# Editing a minibinder against an IS110-like transposase protein

The target is the transposase IS110-like N-terminal domain-containing protein from Omnitrophica bacterium.

Target sequence: MAKNVYFVGIDIACDDFVASIYQSPKQSILTKEGIENTFDGFNVFIQWLKEHRLSKTNSIICMEATGVYNEAIAHYLVSRGFRVSIEPPLKVKRAFDPVGHKTDPVDSRQIAEYAYRYSDEL

Starting binder: DYYYIIFQLVRALFPEDKPDKKLKELFEKFSKSGEDIVKYKFTFDDGKEYILKFNKKKKRAIIYEV

Computed backbone of the complex, before any changes:
Amino acid sequence: MAKNVYFVGIDIACDDFVASIYQSPKQSILTKEGIENTFDGFNVFIQWLKEHRLSKTNSIICMEATGVYNEAIAHYLVSRGFRVSIEPPLKVKRAFDPVGHKTDPVDSRQIAEYAYRYSDEL
Amino acid sequence: DYYYIIFQLVRALFPEDKPDKKLKELFEKFSKSGEDIVKYKFTFDDGKEYILKFNKKKKRAIIYEV
Repeated sequence: MAKNVYFVGIDIACDDFVASIYQSPKQSILTKEGIENTFDGFNVFIQWLKEHRLSKTNSIICMEATGVYNEAIAHYLVSRGFRVSIEPPLKVKRAFDPVGHKTDPVDSRQIAEYAYRYSDEL
Repeated sequence: DYYYIIFQLVRALFPEDKPDKKLKELFEKFSKSGEDIVKYKFTFDDGKEYILKFNKKKKRAIIYEV
């Protein structure tokens, strides 16, 4: 059968970001909040992936094309051998928020799920 | 339109290059292709070869080492 590729969504802001691992097929999500948008934080993020048995070989790191704040982490992750996916802004993404509620960390989870759901089109 | 995604990719992947020139190069390459999926091979800052694979229809990119 096909090997698992884990999709990790990143919702990036100026000073920090939220990351979510989509764990198919059970559709469970692991989320880490408040990761610094700095080289130190990028290392924390990679270590967190390792703690959950993710690596550059079994994961794809996904983020939206929404601004300048993802440039540093995208460059860093590519330099560390990770596969990086840049997604269009996800205007209609209600997998986790069908009733229109808020909020953080919803965007990183939605990014990860969207990437998983449409992974055959990458 | 996918111009903004290409613009962000250029800034992320080629921060030391002249962005106007690289942006024009990539946009023209992707626009001229008749295929939905276009690959651009490049040498990254680490001296290794990478692929930028861009899906024009879905406006999605993925970057990976060759």

All structures and outcomes here are computed predictions of the interface, not measurements.

## Round 1

What follows from F to V at position 54, in the binder's second strand?

Result: Predicted affinity decreases. Neither residue keeps contact with the target, but binder Q8 loses its hydrogen bond to the target's T66 backbone as nearby contacts rearrange. The smaller side chain may support the binder's fold less well.

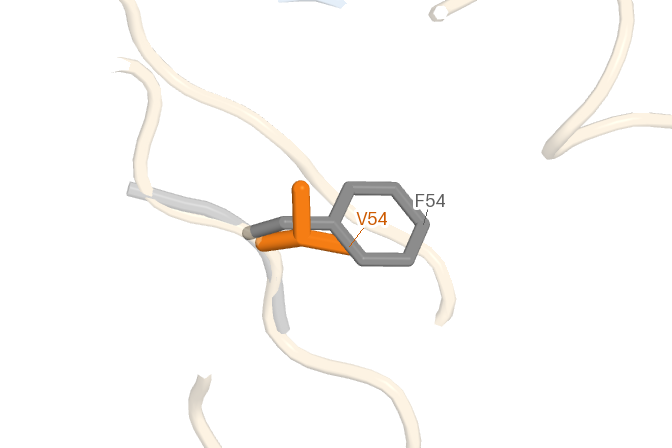
F to V at position 54, with the old side chain gray and the new orange; target residues, blue in other close-ups, are too distant to appear. Only one of the repeated predictions is pictured each time, with dashes for its possible hydrogen bonds; some don't hold up in repeat predictions, and the text doesn't count them.

## Round 2

What does A to I at position 12, in the first helix, do?

Result: The modelled interaction gets stronger, and the edit enters the parent sequence. Alanine meets only the target's E71, whereas isoleucine also reaches A74 and I86. It probably fills a partly hydrophobic space that alanine leaves open.

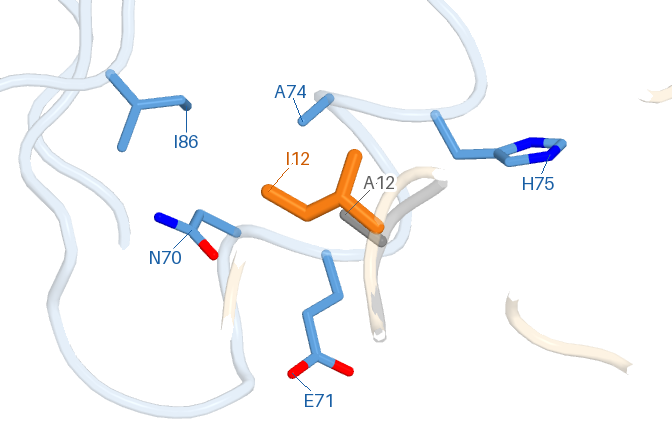
A to I at position 12, near target E71, A74 and I86.

## Round 3

How do R to E at position 11, R to E at position 60 and A to G at position 61 fare together?

Result: Predicted affinity decreases sharply, and no reliable placement of the binder emerges. In the parent sequence, R11 forms a salt bridge with the target's E71, and R60 with its E87 and E121. Reversing these charges plausibly brings repulsion, while glycine may loosen the third strand, which pairs with the target's backbone.

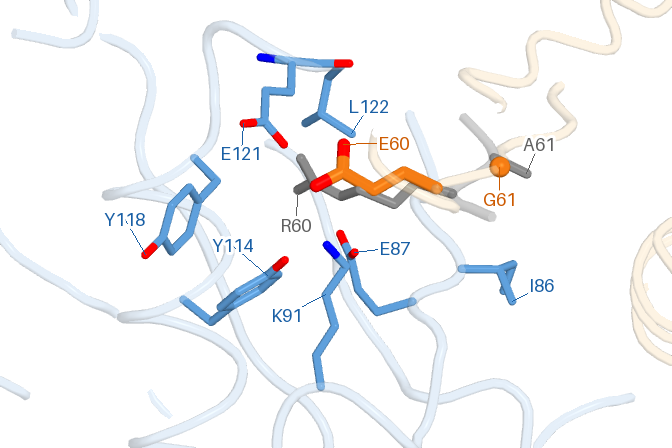
R to E at position 60 and A to G at position 61, overlaid on the earlier pose near target I86, E87 and E121.

## Round 4

What about D to V at position 45, R to E at position 60 and I to W at position 62?

Result: The modelled interaction gets much weaker, again with no trustworthy pose. Valine cannot make the side-chain hydrogen bond from binder D45 to target H75, and tryptophan is far bulkier than the isoleucine lying against target I60. The charge reversal shared with round 3 is a suspect, but is not isolated.

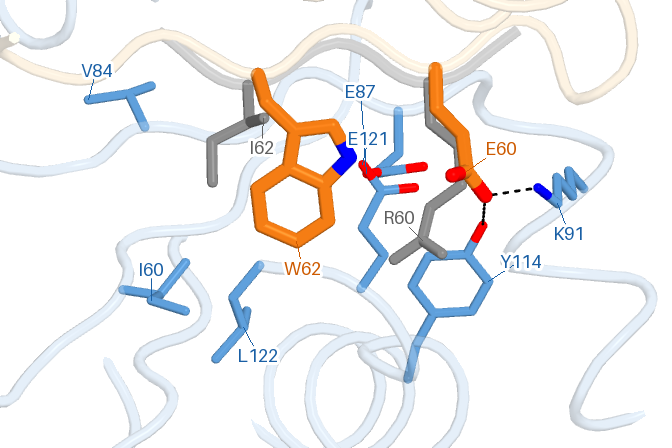
R to E at position 60 and I to W at position 62, near target I60, E87 and E121.

## Round 5

What happens with A to T at position 61, in the third strand?

Result: Predicted affinity decreases. The backbone here still bonds to the target's S85 but loses its hydrogen bond to the backbone of I86. A larger side chain may prevent the strands from sitting close together.

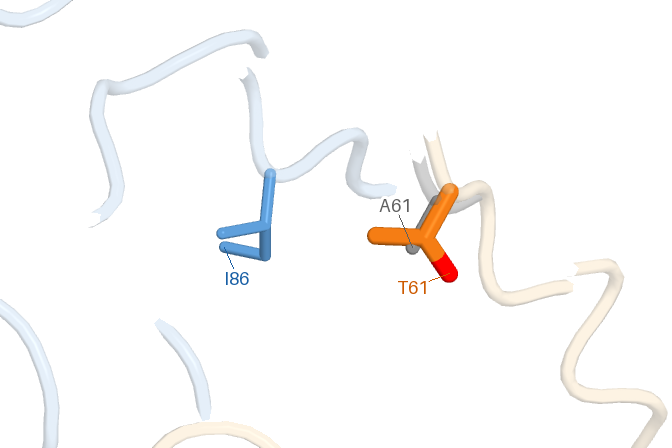
A to T at position 61, beside target I86.

## Round 6

How does K to F at position 53, in the second strand, compare?

Result: The modelled interaction gets weaker. Lysine lies against the target's L122 and hydrogen-bonds to its backbone. Phenylalanine has no side-chain donor and loses touch with the target, while binder R60 also loses its salt bridge to target E121.

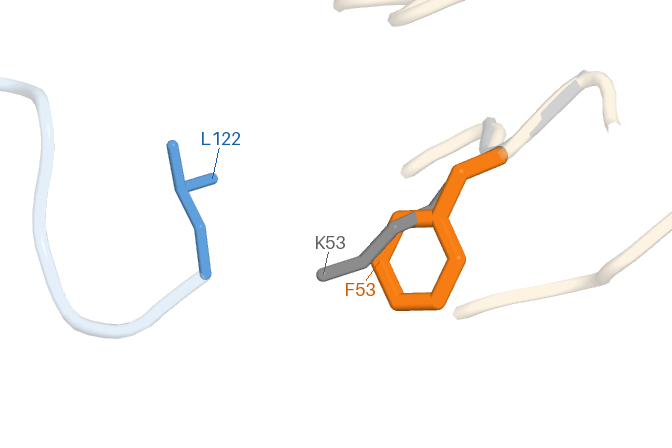
K to F at position 53, near target L122.

## Round 7

What comes of G to P at position 34, F to M at position 44 and I to L at position 62?

Result: Predicted affinity increases, and all three edits join the parent sequence. Binder M44 still covers target H75 and V78 but gives up S79, and L62 rests against target S85 instead of I60. Proline, away from the interface, might stiffen its loop. With hydrogen bonds to target H75 and V78 also lost, the contacts do not explain the gain.

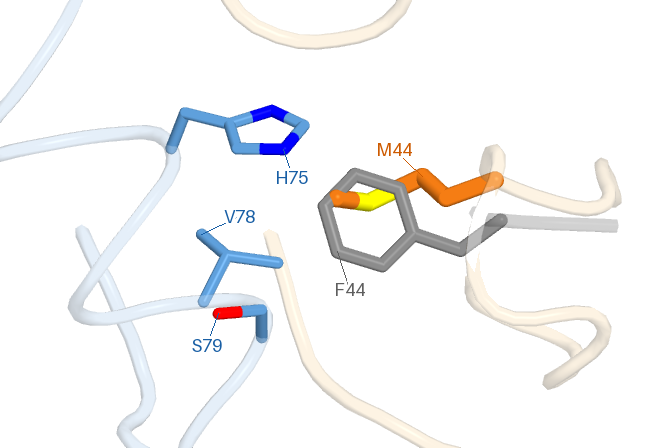
F to M at position 44, near target H75, V78 and S79.

## Round 8

What is the effect of Q to K at position 8, K to D at position 18 and I to V at position 51?

Result: Predicted affinity holds about level, so the parent sequence stays. In the first helix, K8 gains a salt bridge to the target's E71 but drops glutamine's hydrogen bond to the T66 backbone, possibly an even trade. The other two positions make no lasting target contact.

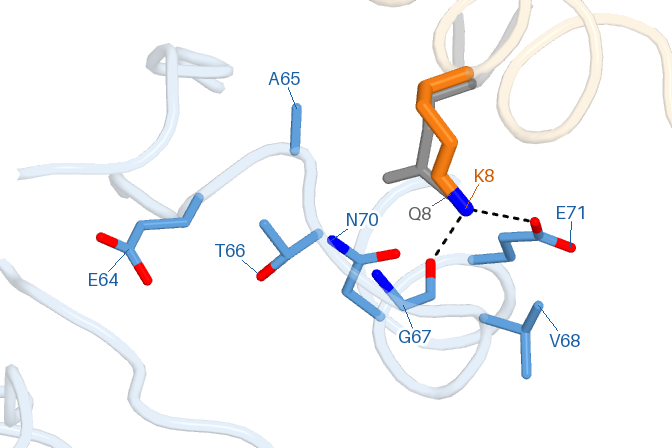
Q to K at position 8, near target T66, G67 and E71.

## Round 9

How does the binder respond to Y to V at position 4, R to K at position 60 and L to W at position 62?

Result: The modelled interaction gets far weaker. Binder K60 keeps the salt bridge to target E121 but lacks arginine's bridge to E87 and its hold on Y118. Tryptophan leaves target S85 for I60 and L122, and valine loses tyrosine's light touch on A65. Any of these could contribute.

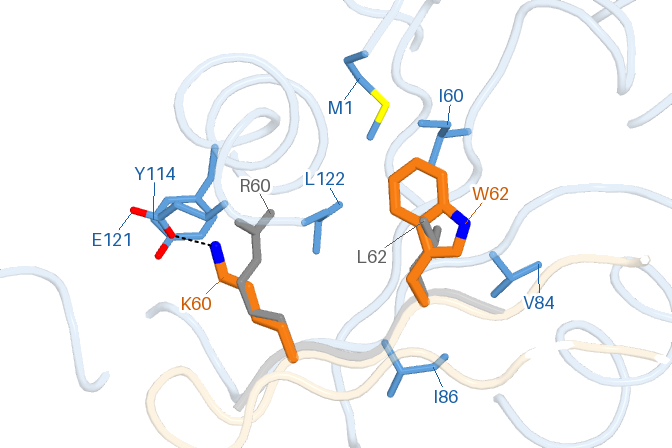
R to K at position 60 and L to W at position 62, near target I60, E121 and L122.

## Round 10

What follows from L to V at position 9, T to I at position 43 and K to E at position 59?

Result: Predicted affinity is essentially unchanged, and the edits are left behind. Valine preserves leucine's hydrophobic contact with the target's I86. Binder position 43 stays off the interface, and position 59 only grazes the target with either charge.

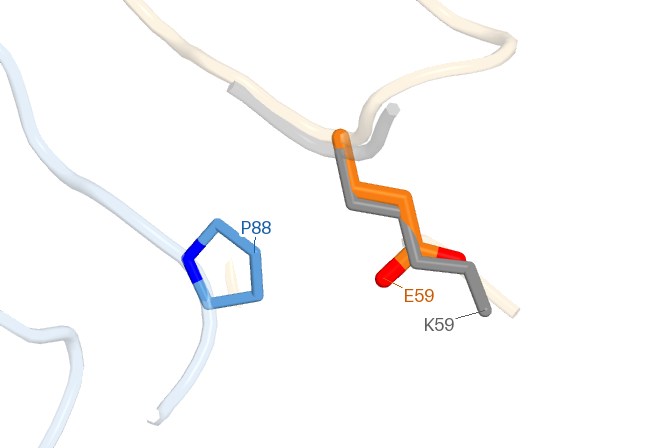
K to E at position 59, near target P88.

## Round 11

What about Q to K at position 8, D to E at position 45 and K to E at position 58?

Result: The modelled interaction stays about as strong, and the parent sequence stands. Binder K8 again bridges to target E71, and E45 hydrogen-bonds to target H75. Binder E58 pairs with target K93 but sits near the like-charged E121, which loses its bridge to binder R60. Gains and losses may cancel.

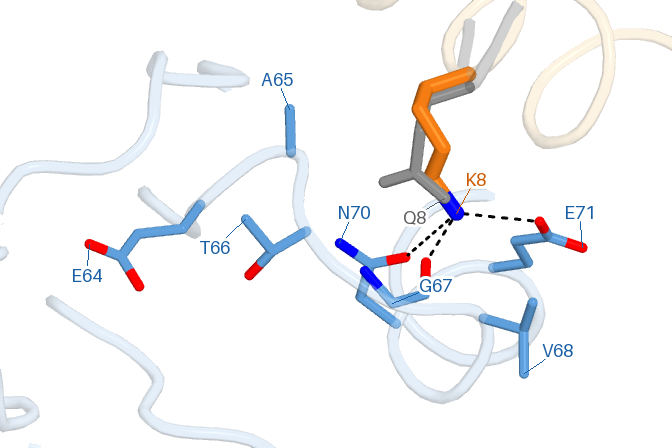
Q to K at position 8, near target G67, N70 and E71.

## Round 12

What does A to L at position 61 do?

Result: Predicted affinity decreases steeply. Leucine keeps the backbone hydrogen bonds to target S85 and I86 and adds contact with I86, so the contacts alone do not explain the drop. Taken with round 5, it suggests little room for a larger side chain.

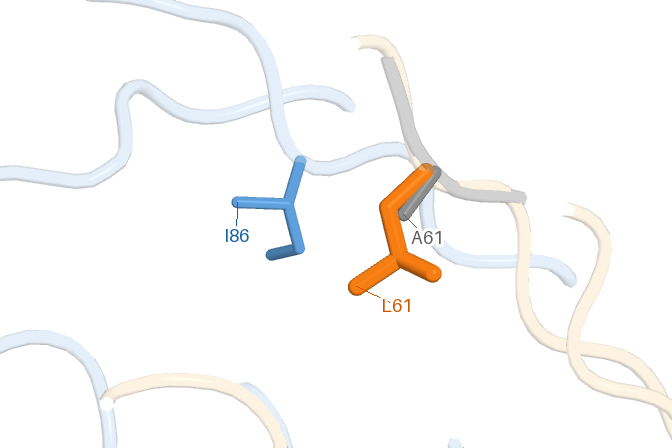
A to L at position 61, beside target I86.

## Round 13

How do I to S at position 12, K to V at position 53 and N to R at position 55 fare?

Result: The modelled interaction gets weaker. Small, polar serine only brushes the target's helix and no longer reaches its I86, while valine loses lysine's hold on target L122. Both losses echo earlier rounds and may outweigh the extra contact between binder R55 and target E121.

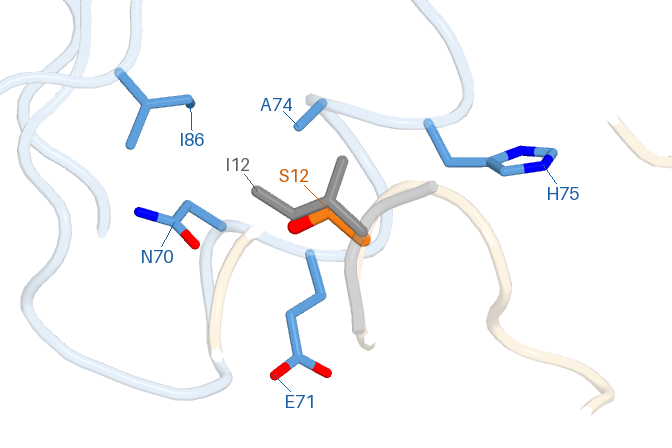
I to S at position 12, near target E71, A74 and I86.

## Round 14

What happens with E to H at position 16, K to E at position 58 and K to E at position 59?

Result: Predicted affinity increases, and these edits pass into the parent sequence. Binder E59 now settles against target P88 and K91, whose positive charge may suit it. However, E58 lies near the like-charged target E121, and H16 stays off the interface. Each glutamate appeared earlier in a combination with no net effect, so the credit cannot be assigned.

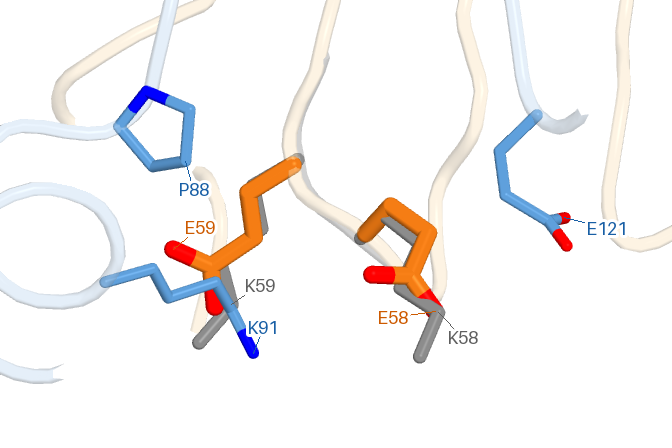
K to E at positions 58 and 59, near target P88, K91 and E121.

## Round 15

What comes of Y to F at position 50, R to K at position 60 and A to L at position 61?

Result: The modelled interaction gets much weaker. Binder F50 still meets target V78, and K60 bridges to target E87 and E121, but binder L9 loses target I86, which L61 now touches. Leucine at 61 is the likeliest cause, given round 12.

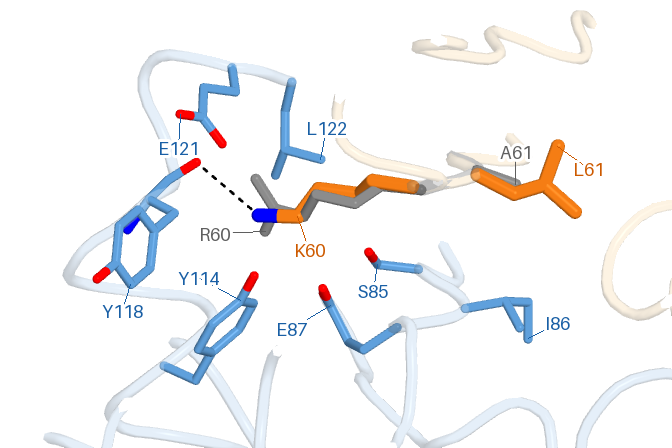
R to K at position 60 and A to L at position 61, near target I86, E87 and E121.

## Round 16

How do I to L at position 12, P to T at position 15 and D to T at position 46 compare?

Result: Predicted affinity decreases. Leucine trades target A74 for N70, T15 leaves target H75 for E71, and T46 loses a faint contact with target S79. Binder Y4, I5 and Q8 also lose contacts, suggesting that the first helix sits differently.

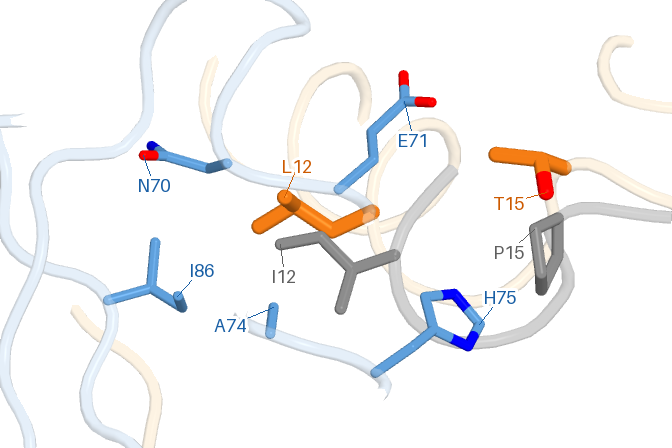
I to L at position 12 and P to T at position 15, near target N70, E71, A74 and H75.

## Round 17

What is the effect of I to M at position 63, in the third strand?

Result: The modelled interaction scarcely changes, and the edit is not kept. Methionine preserves the contact with target V78 and the backbone bond to V84, and adds side-chain contact with V84 and I86. Either hydrophobic residue appears to suit this site.

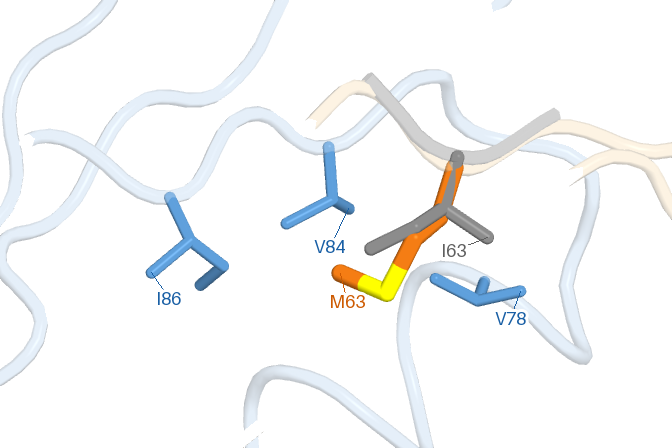
I to M at position 63, near target V78, V84 and I86.

## What this target wants from a binder

The best design comes from round 14 and carries the edits of rounds 2 and 7, with predicted affinity far above the start.

Final binder: DYYYIIFQLVRILFPHDKPDKKLKELFEKFSKSPEDIVKYKFTMDDGKEYILKFNKKEERALIYEV

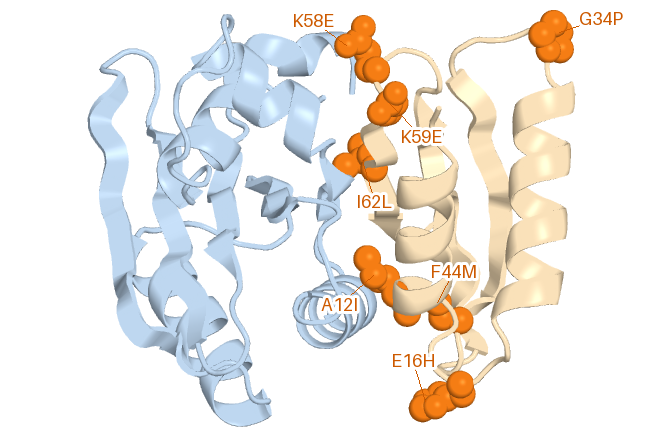
The final complex, with the target pale blue, the binder pale orange and the changed side chains as orange spheres.

The predictions favor a binder strand whose positions 61 and 63 pair with the backbones of target I86 and V84. Position 61 does best as alanine, while 63 accepts isoleucine or methionine. Alongside, the helix presents hydrophobic side chains at 5, 9 and 12 to target I86, with isoleucine favored at 12, and binder M44 and Y50 cover target V78.

Around this core, the models favor R11 facing target E71, R60 reaching target E87 and Y118, and K53 bonding to target L122. Position 8 appears to take glutamine or lysine.

The predictions argue against enlarging A61, putting a hydrophobic residue at 53, or shrinking F54 to valine. Replacing R60 and placing tryptophan at 62 also look unfavorable, though both are seen only alongside other edits.